Engineer: The target is the phosphocarrier protein HPr from Planctomycetota, and the sequence may be one domain of it.
Target sequence: MDKSATRRVVVSRPTGLHARPCVAVATMARRFRSKIKVRCHRQTVDASDVLQLLTLGAGQGTELVLLADGPDAEEALDALEQLFANDFVLPETFGKSAGGE
Starting binder, a nanobody: QVQLVESGGGSVQAGGSLRLSCAASGNTSRLSRMGWFRQGPGKEREGVASINRRDGSTYYTDSVKGRFTISQDNAKNTIYLQMNSLKPEDTAMYFCAGEVPALGGRDGGVSIIYWGRGTQVTVSS

Modelled complex:
Amino acid sequence: MDKSATRRVVVSRPTGLHARPCVAVATMARRFRSKIKVRCHRQTVDASDVLQLLTLGAGQGTELVLLADGPDAEEALDALEQLFANDFVLPETFGKSAGGE
Amino acid sequence: QVQLVESGGGSVQAGGSLRLSCAASGNTSRLSRMGWFRQGPGKEREGVASINRRDGSTYYTDSVKGRFTISQDNAKNTIYLQMNSLKPEDTAMYFCAGEVPALGGRDGGVSIIYWGRGTQVTVSS
């Protein structure tokens, strides 16, 4: 049973959504079954595609809308929202469960 | 390791066309996505176009839609950027980028992005 979810996040890094944040976002998005997109103004990109994310060129203070469709949509956006809040530091996957928390 | 080498840059007049190539070499079997970025004089690097090498899907920034076309030849590990109706604001150093995703899928590490050295495109009015 597929679900739809949306979340608003803000790019807080002074350097914006450059390569490291984009890699982190794509890496996190790939952990979920849901299809996840990122909207910036009128552009919408695939959150699992690092090069598309880089194309957004979102600067500090830019509000983005995260959109997810799939069986784990809410869990996916919870994880992504936390990623934006935690300076794009990916949670440790080794020795602990990454998908649940 | 992956190396990316761009070619095809040069000088043209506004309205002209150029075709850029980016050849990938090294351990390219896991090179999943490739694309083009550019940096104009006094500007930050911006995305232009990208392609998913597995399913062929493409993405373009709005400023180049309808004028630029990204394509691939997977047998040659090469992507292309056909640039038509060039404008002076397209003047920039054009860089090829490629992504090698981390192993392990859902629980894996992080991707690596490789960059080429760039090729200059200059469009005069």

Analyst: Every effect described here rests on an interface score from a structure prediction model, so structures and outcomes alike are computed, not measured.

Engineer: Numbering each chain sequentially, the first round pairs p.Ser50Arg in CDR2 with p.Ile113Val in CDR3. What did the old residues touch, and what follows?

Analyst: Ser50 packs against the target's Leu51, and Ile113 against its Val23. The pair brings a predicted loss, so the starting design remains the running best. The binder shifts to a different pose, where Arg50 hydrogen-bonds to the backbone of the target's Phe94 and to Ser97, while Val113 meets Pro91. Arginine's bulk and charge probably suit the old spot beside Leu51 poorly.

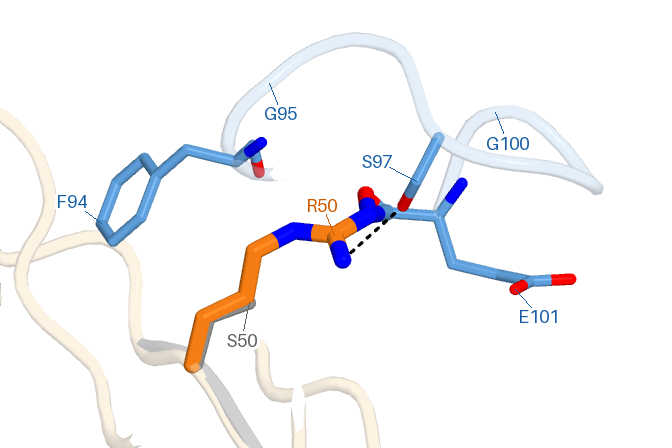
Close-up of p.Ser50Arg, with the old side chain gray, the new one orange and target residues including Phe94 and Ser97 blue; the old binder is laid onto the new pose. Only one of the repeated predictions is pictured each time, with dashes for its possible hydrogen bonds; the text counts only contacts that most of the models share.

Engineer: Next, from the same start, come p.Arg33Leu in CDR1 and p.Tyr59Gly in CDR2. What is at stake there?

Analyst: Arg33 forms a salt bridge with the target's Asp49 and packs on Leu51, though it also sits near the like-charged Arg30. Tyr59 hydrogen-bonds to Gln43 and packs on Val45, Gln52 and Thr55. This round gives a large predicted loss, and the running best stands. The model finds no reliable placement, so there are no new contacts to read. Leucine cannot pair with Asp49 and glycine has no ring to pack, which may explain the drop.

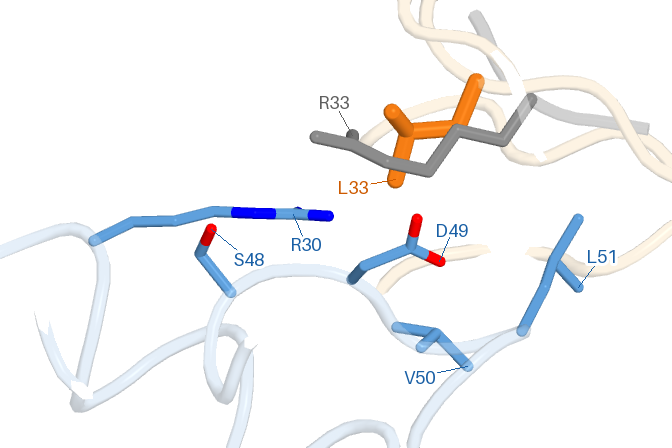
Close-up of p.Arg33Leu beside the target's Arg30, Asp49 and Leu51.

Engineer: The third round makes four changes: p.Arg53Thr in CDR2, and p.Gly109Ser, p.Ser111Lys and p.Ile113Phe in CDR3.

Analyst: Arg53 has no steady contact, Gly109 only grazes the target's Thr27, Ser111 hydrogen-bonds to Arg30, and Ile113 packs on Val23. The prediction comes out about level, so nothing is carried forward. In a shifted pose, Phe113 lies on Pro91 and Phe94, while the other three new residues hold no steady contact. The aromatic packing may offset the lost hydrogen bond.

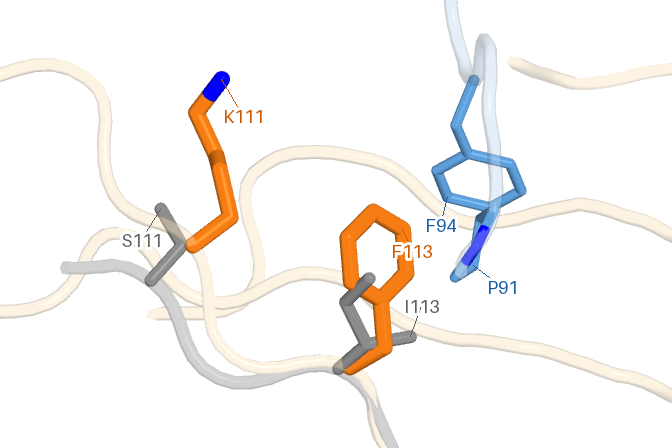
Close-up of p.Ile113Phe and p.Ser111Lys near the target's Pro91 and Phe94, with the old binder laid onto the new pose.

Engineer: Now p.Met34Phe in CDR1, with p.Glu99Tyr, p.Arg106Ile and p.Ser111Gln in CDR3. Which of these positions were working?

Analyst: Met34 only grazes the target's Leu51. Glu99 makes a salt bridge with Arg30 and packs on Val50, Arg106 offers a backbone hydrogen bond to Arg31, and Ser111 hydrogen-bonds to Arg30. Together the changes produce a large predicted loss, and the running best is kept. No trustworthy pose emerges. Tyrosine removes the negative charge facing Arg30, a plausible contributor, but four changes at once hide the main cause.

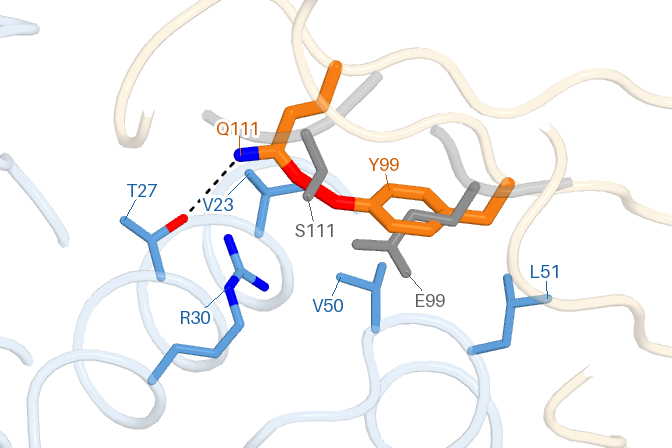
Close-up of p.Glu99Tyr and p.Ser111Gln around the target's Arg30, Val50 and Leu51.

Engineer: What about p.Pro101Leu with p.Gly109Glu, both in CDR3?

Analyst: Pro101 brushes the target's Arg30 and Gly109 brushes Thr27. Here there is a predicted gain, and both changes enter the running best. Leu101 still only brushes Arg30, but Glu109 makes a backbone hydrogen bond to it, and the unchanged Ser111 now also packs on Val50. A negative side chain near Arg30 is a reasonable explanation, though the round doesn't separate the two changes.

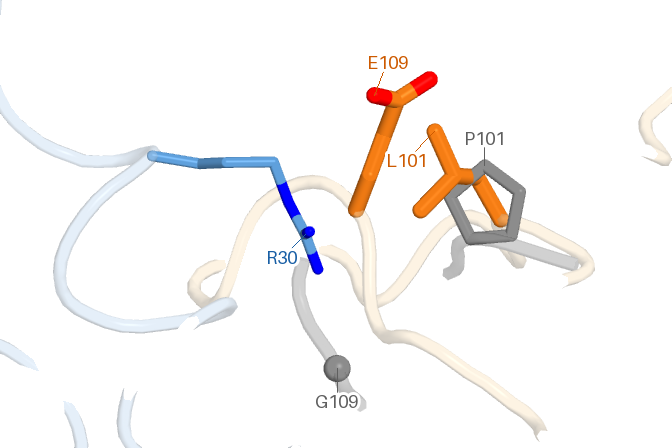
Close-up of p.Gly109Glu and p.Pro101Leu near the target's Arg30, with the old binder laid onto the new pose.

Engineer: On that new background, p.Glu99Asp and p.Asp107Tyr, again in CDR3?

Analyst: Glu99 has its salt bridge to the target's Arg30 and its packing on Val50; Asp107 merely grazes Arg31. The result is another predicted gain, and both changes carry forward. Asp99 keeps both of its predecessor's contacts. Tyr107 packs on Leu90 and Phe94, so the likely benefit is an aromatic ring against a greasy patch, although the pair was never split.

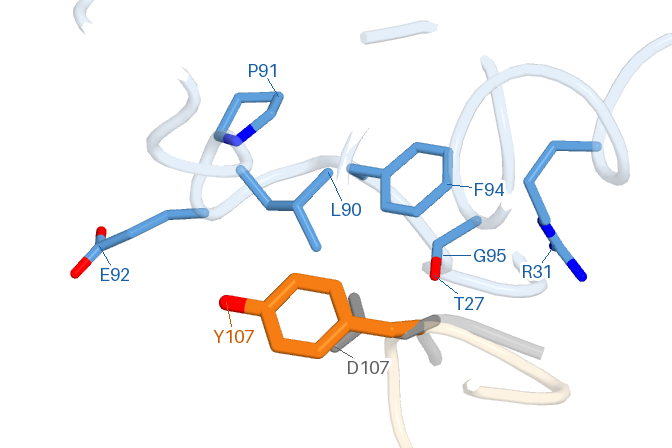
Close-up of p.Asp107Tyr beside the target's Arg31, Leu90 and Phe94.

Engineer: Then four together: p.Arg33Tyr, p.Tyr59Gln, p.Leu101Asp and p.Arg106Met.

Analyst: Arg33 still pairs with the target's Asp49, and Tyr59 keeps its hydrogen bond to Gln43 and its packing on Val45, Gln52 and Thr55. Leu101 brushes Arg30, and Arg106 brushes Glu92 and Gly95. It's a large predicted loss; the running best is unchanged. The pose can't be trusted, so contacts offer no account. Losing the charge at 33 and the ring at 59 may both matter.

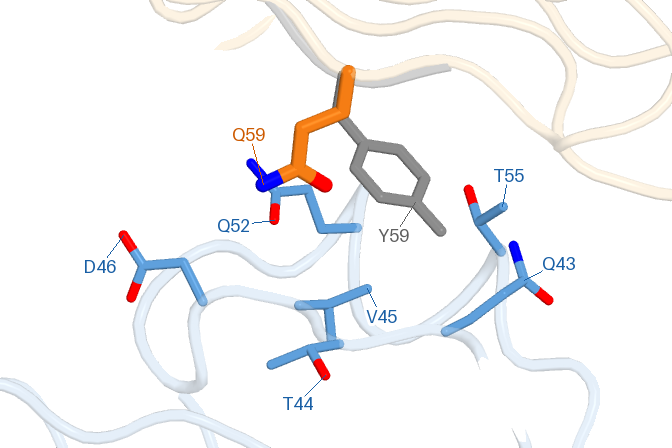
Close-up of p.Tyr59Gln by the target's Gln43, Val45, Gln52 and Thr55, with the variant laid onto the earlier design's pose.

Engineer: Two prolines next, p.Glu109Pro and p.Ser111Pro. What do they replace?

Analyst: Glu109 gives the backbone hydrogen bond to the target's Arg30. Ser111 also hydrogen-bonds to Arg30 and packs on Val23 and Val50. The model returns a predicted loss, so neither proline is kept. Pro111 retains the valine packing, but Pro109 only grazes Thr27 and Arg30, and Asp99 loses its salt bridge with Arg30. Weaker charge pairing around Arg30 is the likely reason.

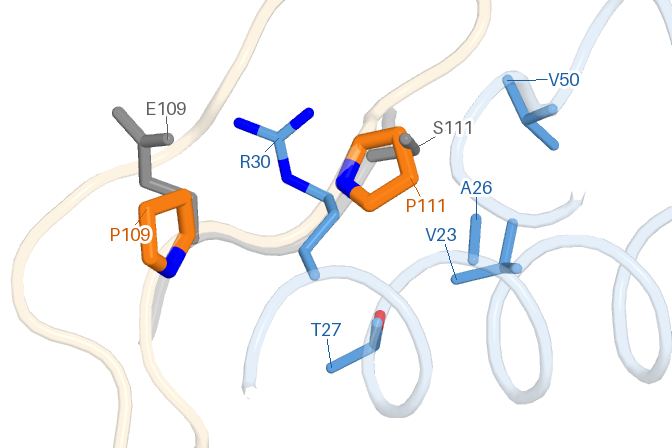
Close-up of p.Ser111Pro and p.Glu109Pro near the target's Val23, Thr27, Arg30 and Val50.

Engineer: Suppose Glu109 stays, and p.Ser111Pro comes with p.Ser32Asn in CDR1 instead?

Analyst: Ser32 has no steady contact, and Ser111 has the contacts just described. This too is a predicted loss, and the running best holds. Asn32 touches nothing steadily, and Pro111 packs only on the target's Val50. Glu109 gains a salt bridge with Arg30 while Asp99 loses its own; Tyr59 is unchanged, but Thr61 drops a hydrogen bond to Gln43. With contacts both won and lost, they don't clearly explain the result.

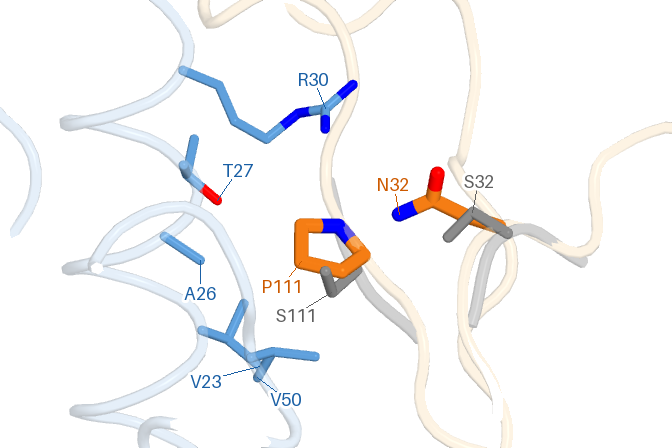
Close-up of p.Ser111Pro and p.Ser32Asn, with the target's Val23, Arg30 and Val50 among the residues drawn.

Engineer: p.Ser111Pro appears again, now with p.Arg33Ala, p.Asn52Lys and p.Tyr59His. Asn52 is in CDR2; does it touch anything?

Analyst: Nothing steadily. Arg33, Tyr59 and Ser111 have the contacts already given. This combination earns a predicted gain, and all four changes join the running best. Lys52 forms salt bridges with the target's Asp46 and Asp49. His59 loses the hydrogen bond to Gln43 but still packs on Val45, Gln52 and Thr55; Ala33 only brushes Asp49 and Leu51, and Pro111 packs on Val50. Elsewhere, Asp62 pairs with Arg42, while Asp99 gives up its salt bridge with Arg30. Lysine's positive charge beside two aspartates is the likeliest help, but nothing isolates it.

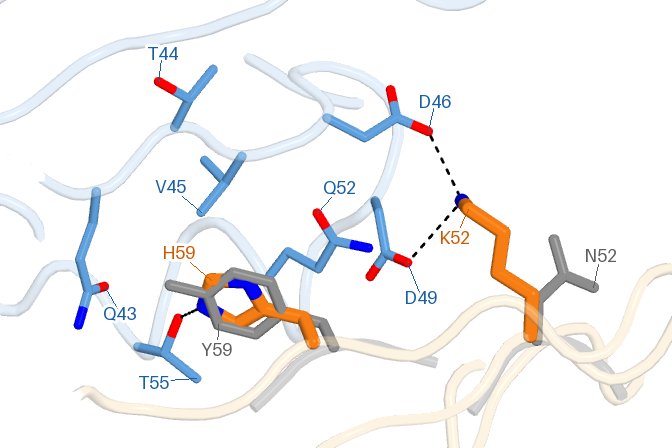
Close-up of p.Tyr59His and p.Asn52Lys near the target's Asp46, Asp49, Gln52 and Thr55.

Engineer: From there, p.Gly35Glu, p.Ser50Arg, p.Glu109Lys and p.Ile113Phe?

Analyst: Gly35 and Ser50 lightly touch the target's Leu51. Glu109 now has a salt bridge with Arg30, and Ile113 packs on Val50. A large predicted loss follows, and the running best stays put. The pose moves: Arg50 packs on Phe94, Phe113 on Leu90 and Pro91, Glu35 only grazes Phe94, and Lys109 finds no steady partner. Lysine at 109 puts positive charge where Arg30 had a negative partner, a probable part of the problem.

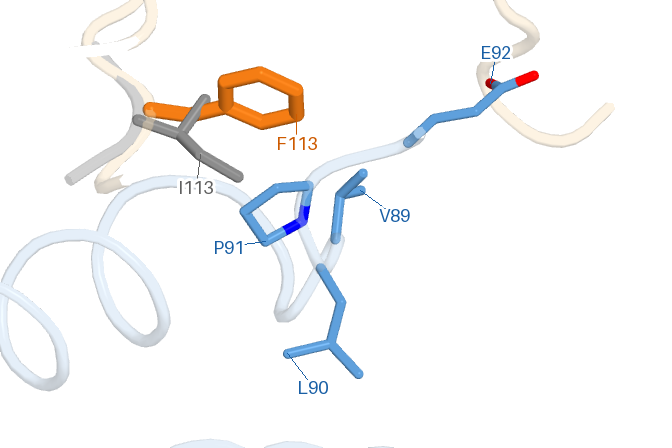
Close-up of p.Ile113Phe near the target's Leu90 and Pro91, with the old binder laid onto the new pose.

Engineer: What if two positions revert, p.Ala33Arg and p.His59Tyr, alongside p.Ser32Asn and p.Glu109Pro?

Analyst: Ala33 makes only light contact, His59 packs on the target's Val45, Gln52 and Thr55, Ser32 is idle, and Glu109 pairs with Arg30. The outcome is a predicted loss, so none of these is adopted. Arg33 recovers its salt bridge with Asp49 and Tyr59 its hydrogen bond to Gln43. However, Pro109 barely meets Arg30, Lys52 loses its pairing with Asp49, and Asp62 loses Arg42. The lost charge pairs probably outweigh the recovered contacts.

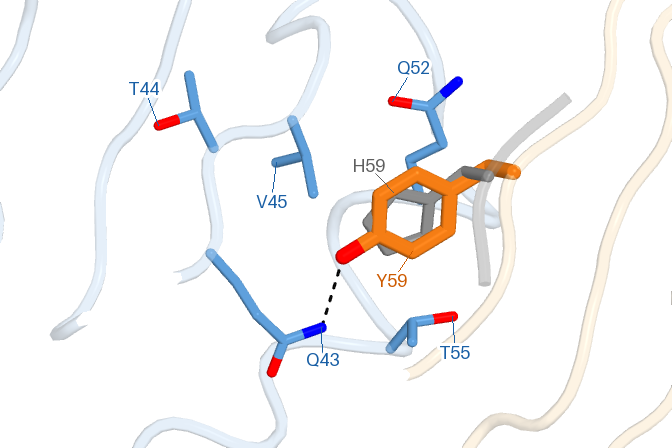
Close-up of p.His59Tyr beside the target's Gln43, Val45, Gln52 and Thr55.

Engineer: And p.Leu101Gln with p.Ile113Phe?

Analyst: Leu101 now packs on the target's Arg30, and Ile113 on Val50. Despite a modest-looking pair of changes, the model gives a large predicted loss, and the running best remains. Gln101 hydrogen-bonds to Arg30, and Phe113 packs on Val50, Leu51 and Leu54. Yet Glu109 loses its salt bridge with Arg30, Asp62 its pairing with Arg42, and Lys52 its pairing with Asp49. The new contacts may not repay that cost.

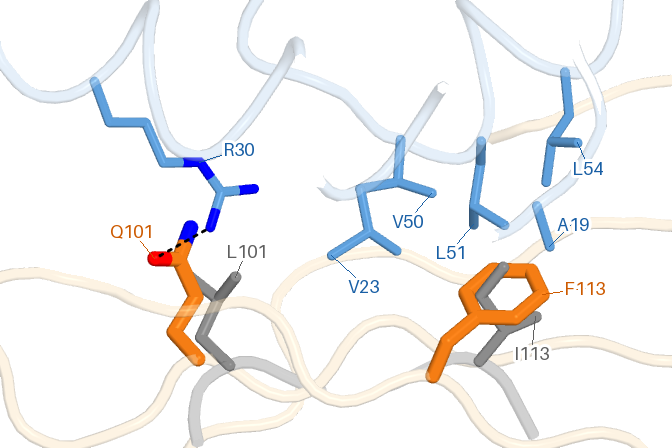
Close-up of p.Ile113Phe and p.Leu101Gln near the target's Arg30, Val50, Leu51 and Leu54.

Engineer: CDR1 again: p.Ala33Gly and p.Gly35Arg. Both old residues make light contact, don't they?

Analyst: Yes, Ala33 with the target's Asp49 and Leu51, Gly35 with Leu51. The pair yields a predicted loss and isn't carried forward. In a different pose, Arg35 hydrogen-bonds to the backbone of Pro91, Thr93 and Phe94, and Gly33 only grazes Ser97. A large charged side chain in glycine's place probably doesn't fit the original arrangement.

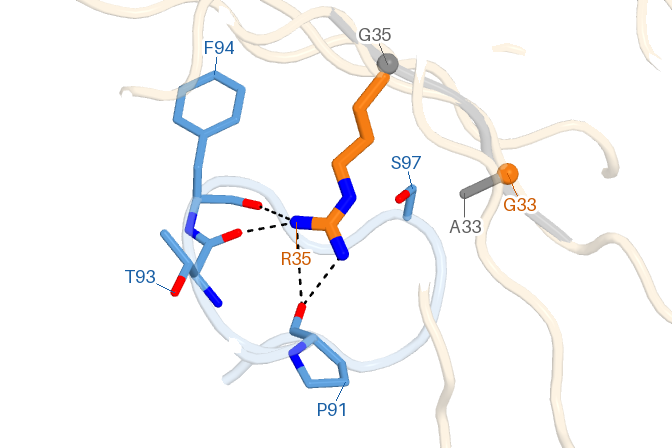
Close-up of p.Gly35Arg and p.Ala33Gly near the target's Pro91, Thr93, Phe94 and Ser97, with the old binder laid onto the new pose.

Engineer: Next, two valines, p.Ala33Val and p.Pro111Val?

Analyst: Ala33 has those same light contacts, and Pro111 packs on the target's Val50. It's a large predicted loss, with the running best intact. No dependable pose appears, and since both valines are nonpolar and modest in size, the contacts don't explain the scale of the drop.

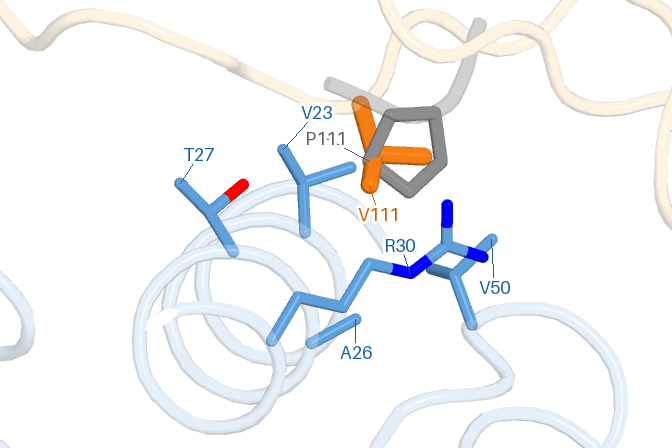
Close-up of p.Pro111Val near the target's Val23, Arg30 and Val50.

Engineer: Would aromatics differ, with p.Leu101Tyr and p.Pro111Tyr?

Analyst: Leu101 packs on the target's Arg30 and Pro111 on Val50. The prediction is again a large loss, and neither tyrosine is kept. Tyr101 packs on Arg30 and hydrogen-bonds to it, and Tyr111 reaches both Val23 and Val50. But the salt bridges from Glu109 to Arg30 and from Asp62 to Arg42 disappear. Two bulky rings may disturb those charge pairs.

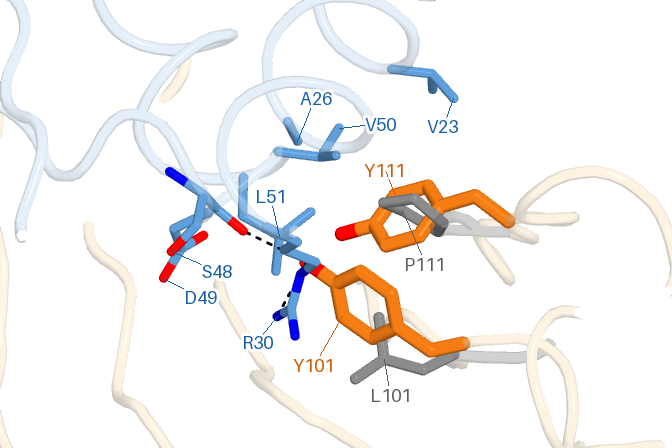
Close-up of p.Pro111Tyr and p.Leu101Tyr around the target's Val23, Arg30 and Val50.

Engineer: Now p.His59Tyr with p.Asp99Pro?

Analyst: His59 has its usual packing. Asp99 packs on the target's Val50 and Leu51, though it lies near the like-charged Asp49. This round shows a large predicted loss, so the running best persists. The pose is too uncertain to interpret. Tyrosine at 59 has appeared in confident poses before, so proline's rigidity at 99 is a reasonable suspect, not a proven cause.

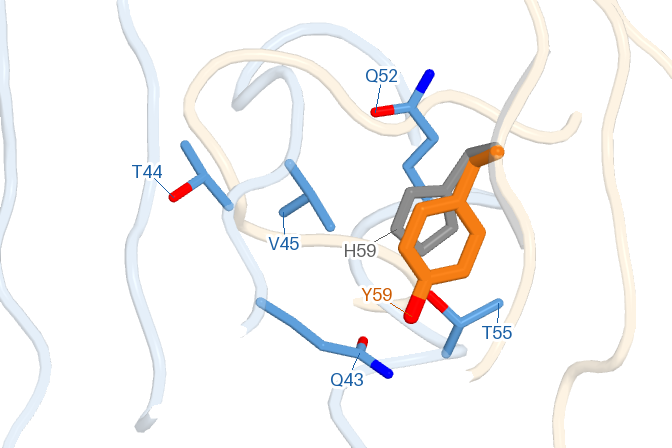
Close-up of p.His59Tyr near the target's Gln43, Val45 and Thr55, with the variant laid onto the earlier design's pose.

Engineer: p.Tyr107Ile and p.Val110Tyr move the aromatic along CDR3. What do they displace?

Analyst: Tyr107 packs on the target's Thr27, Leu90 and Phe94; Val110 lightly touches Val23 and Thr27. There is a predicted loss, and the running best is retained. Ile107 keeps Thr27 and Phe94 and adds a backbone hydrogen bond to Arg31, but no longer packs on Leu90. Tyr110 packs on Thr27, and Glu109 loses its salt bridge with Arg30. Isoleucine's smaller surface may contribute.

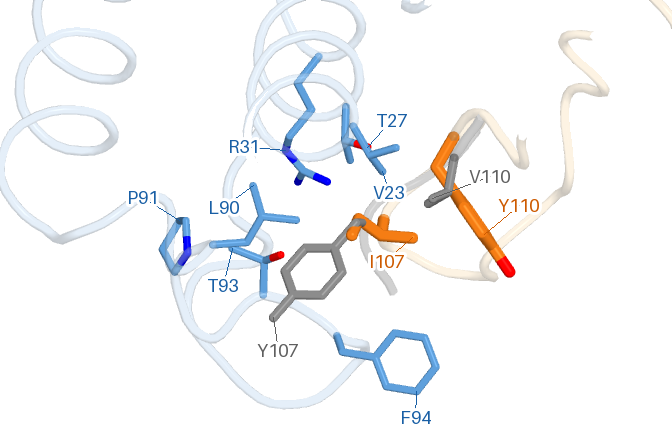
Close-up of p.Tyr107Ile and p.Val110Tyr near the target's Thr27, Arg31, Leu90 and Phe94.

Engineer: Then p.Lys52Leu, p.His59Asn, p.Tyr107Asp and p.Pro111Ile?

Analyst: Lys52 holds the target's Asp46 and Asp49, and the other three have the packing already described. The four changes cause a large predicted loss, and none is adopted. Leu52 merely packs on Asp49, Asn59 makes only light contacts, and Asp107 just grazes Phe94 and Gly95. Ile111 packs on Ala26 and Val50, while Glu109's salt bridge is gone. Losing lysine's charge and two aromatic rings probably matters most.

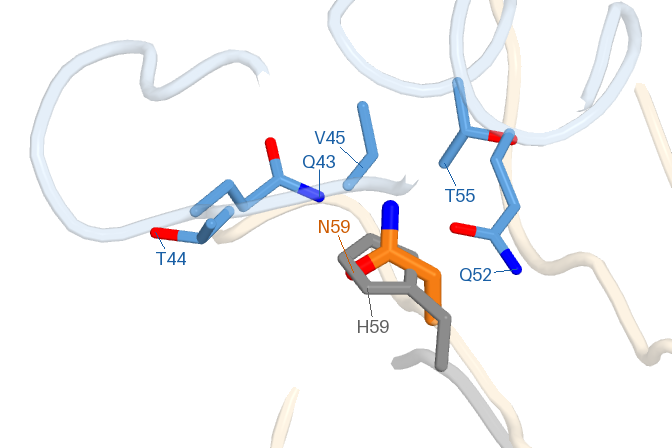
Close-up of p.His59Asn near the target's Val45, Gln52 and Thr55.

Engineer: That was the last round. Where does the running best end?

Analyst: It is the design from the round that introduced Lys52 and His59, with a large predicted gain over the start.
Final binder: QVQLVESGGGSVQAGGSLRLSCAASGNTSRLSAMGWFRQGPGKEREGVASIKRRDGSTHYTDSVKGRFTISQDNAKNTIYLQMNSLKPEDTAMYFCAGDVLALGGRYGEVPIIYWGRGTQVTVSS

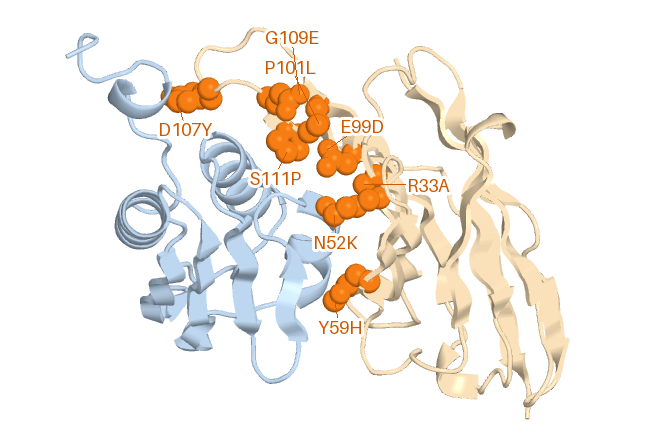
The whole final complex, with the target pale blue, the binder pale orange and the side chains that differ from the start shown as orange spheres.

Engineer: So what does this target want from a binder?

Analyst: Every round combined changes, so these are leanings the predictions favor, not isolated effects. Around the target's Arg30, they favor acidic side chains at 99 and 109; lysine or proline at 109 appears only in losing rounds. Leucine suits 101, where aspartate, glutamine and tyrosine all accompany large losses.

Facing Asp46 and Asp49, a positive side chain at 52 looks useful. Position 59 wants an aromatic ring, histidine or tyrosine, against Val45, Gln52 and Thr55; glycine, glutamine and asparagine all coincide with large losses. Tyrosine at 107 fits the patch of Thr27, Leu90 and Phe94 better than aspartate or isoleucine appears to.

Near Val50, isoleucine at 113 is the safer choice, since valine or phenylalanine never brings a gain. Proline at 111 is in the best design but also in two losing rounds, so its value depends on its partners. At 33, alanine works in the final background, though arginine served earlier designs. Phe37, on Leu51 and Leu54, and Asp62, paired with Arg42, were never varied and are worth keeping.

What to avoid is bulk or charge at 35, arginine at 50, and any change that trades away the charge pairs for a few extra contacts.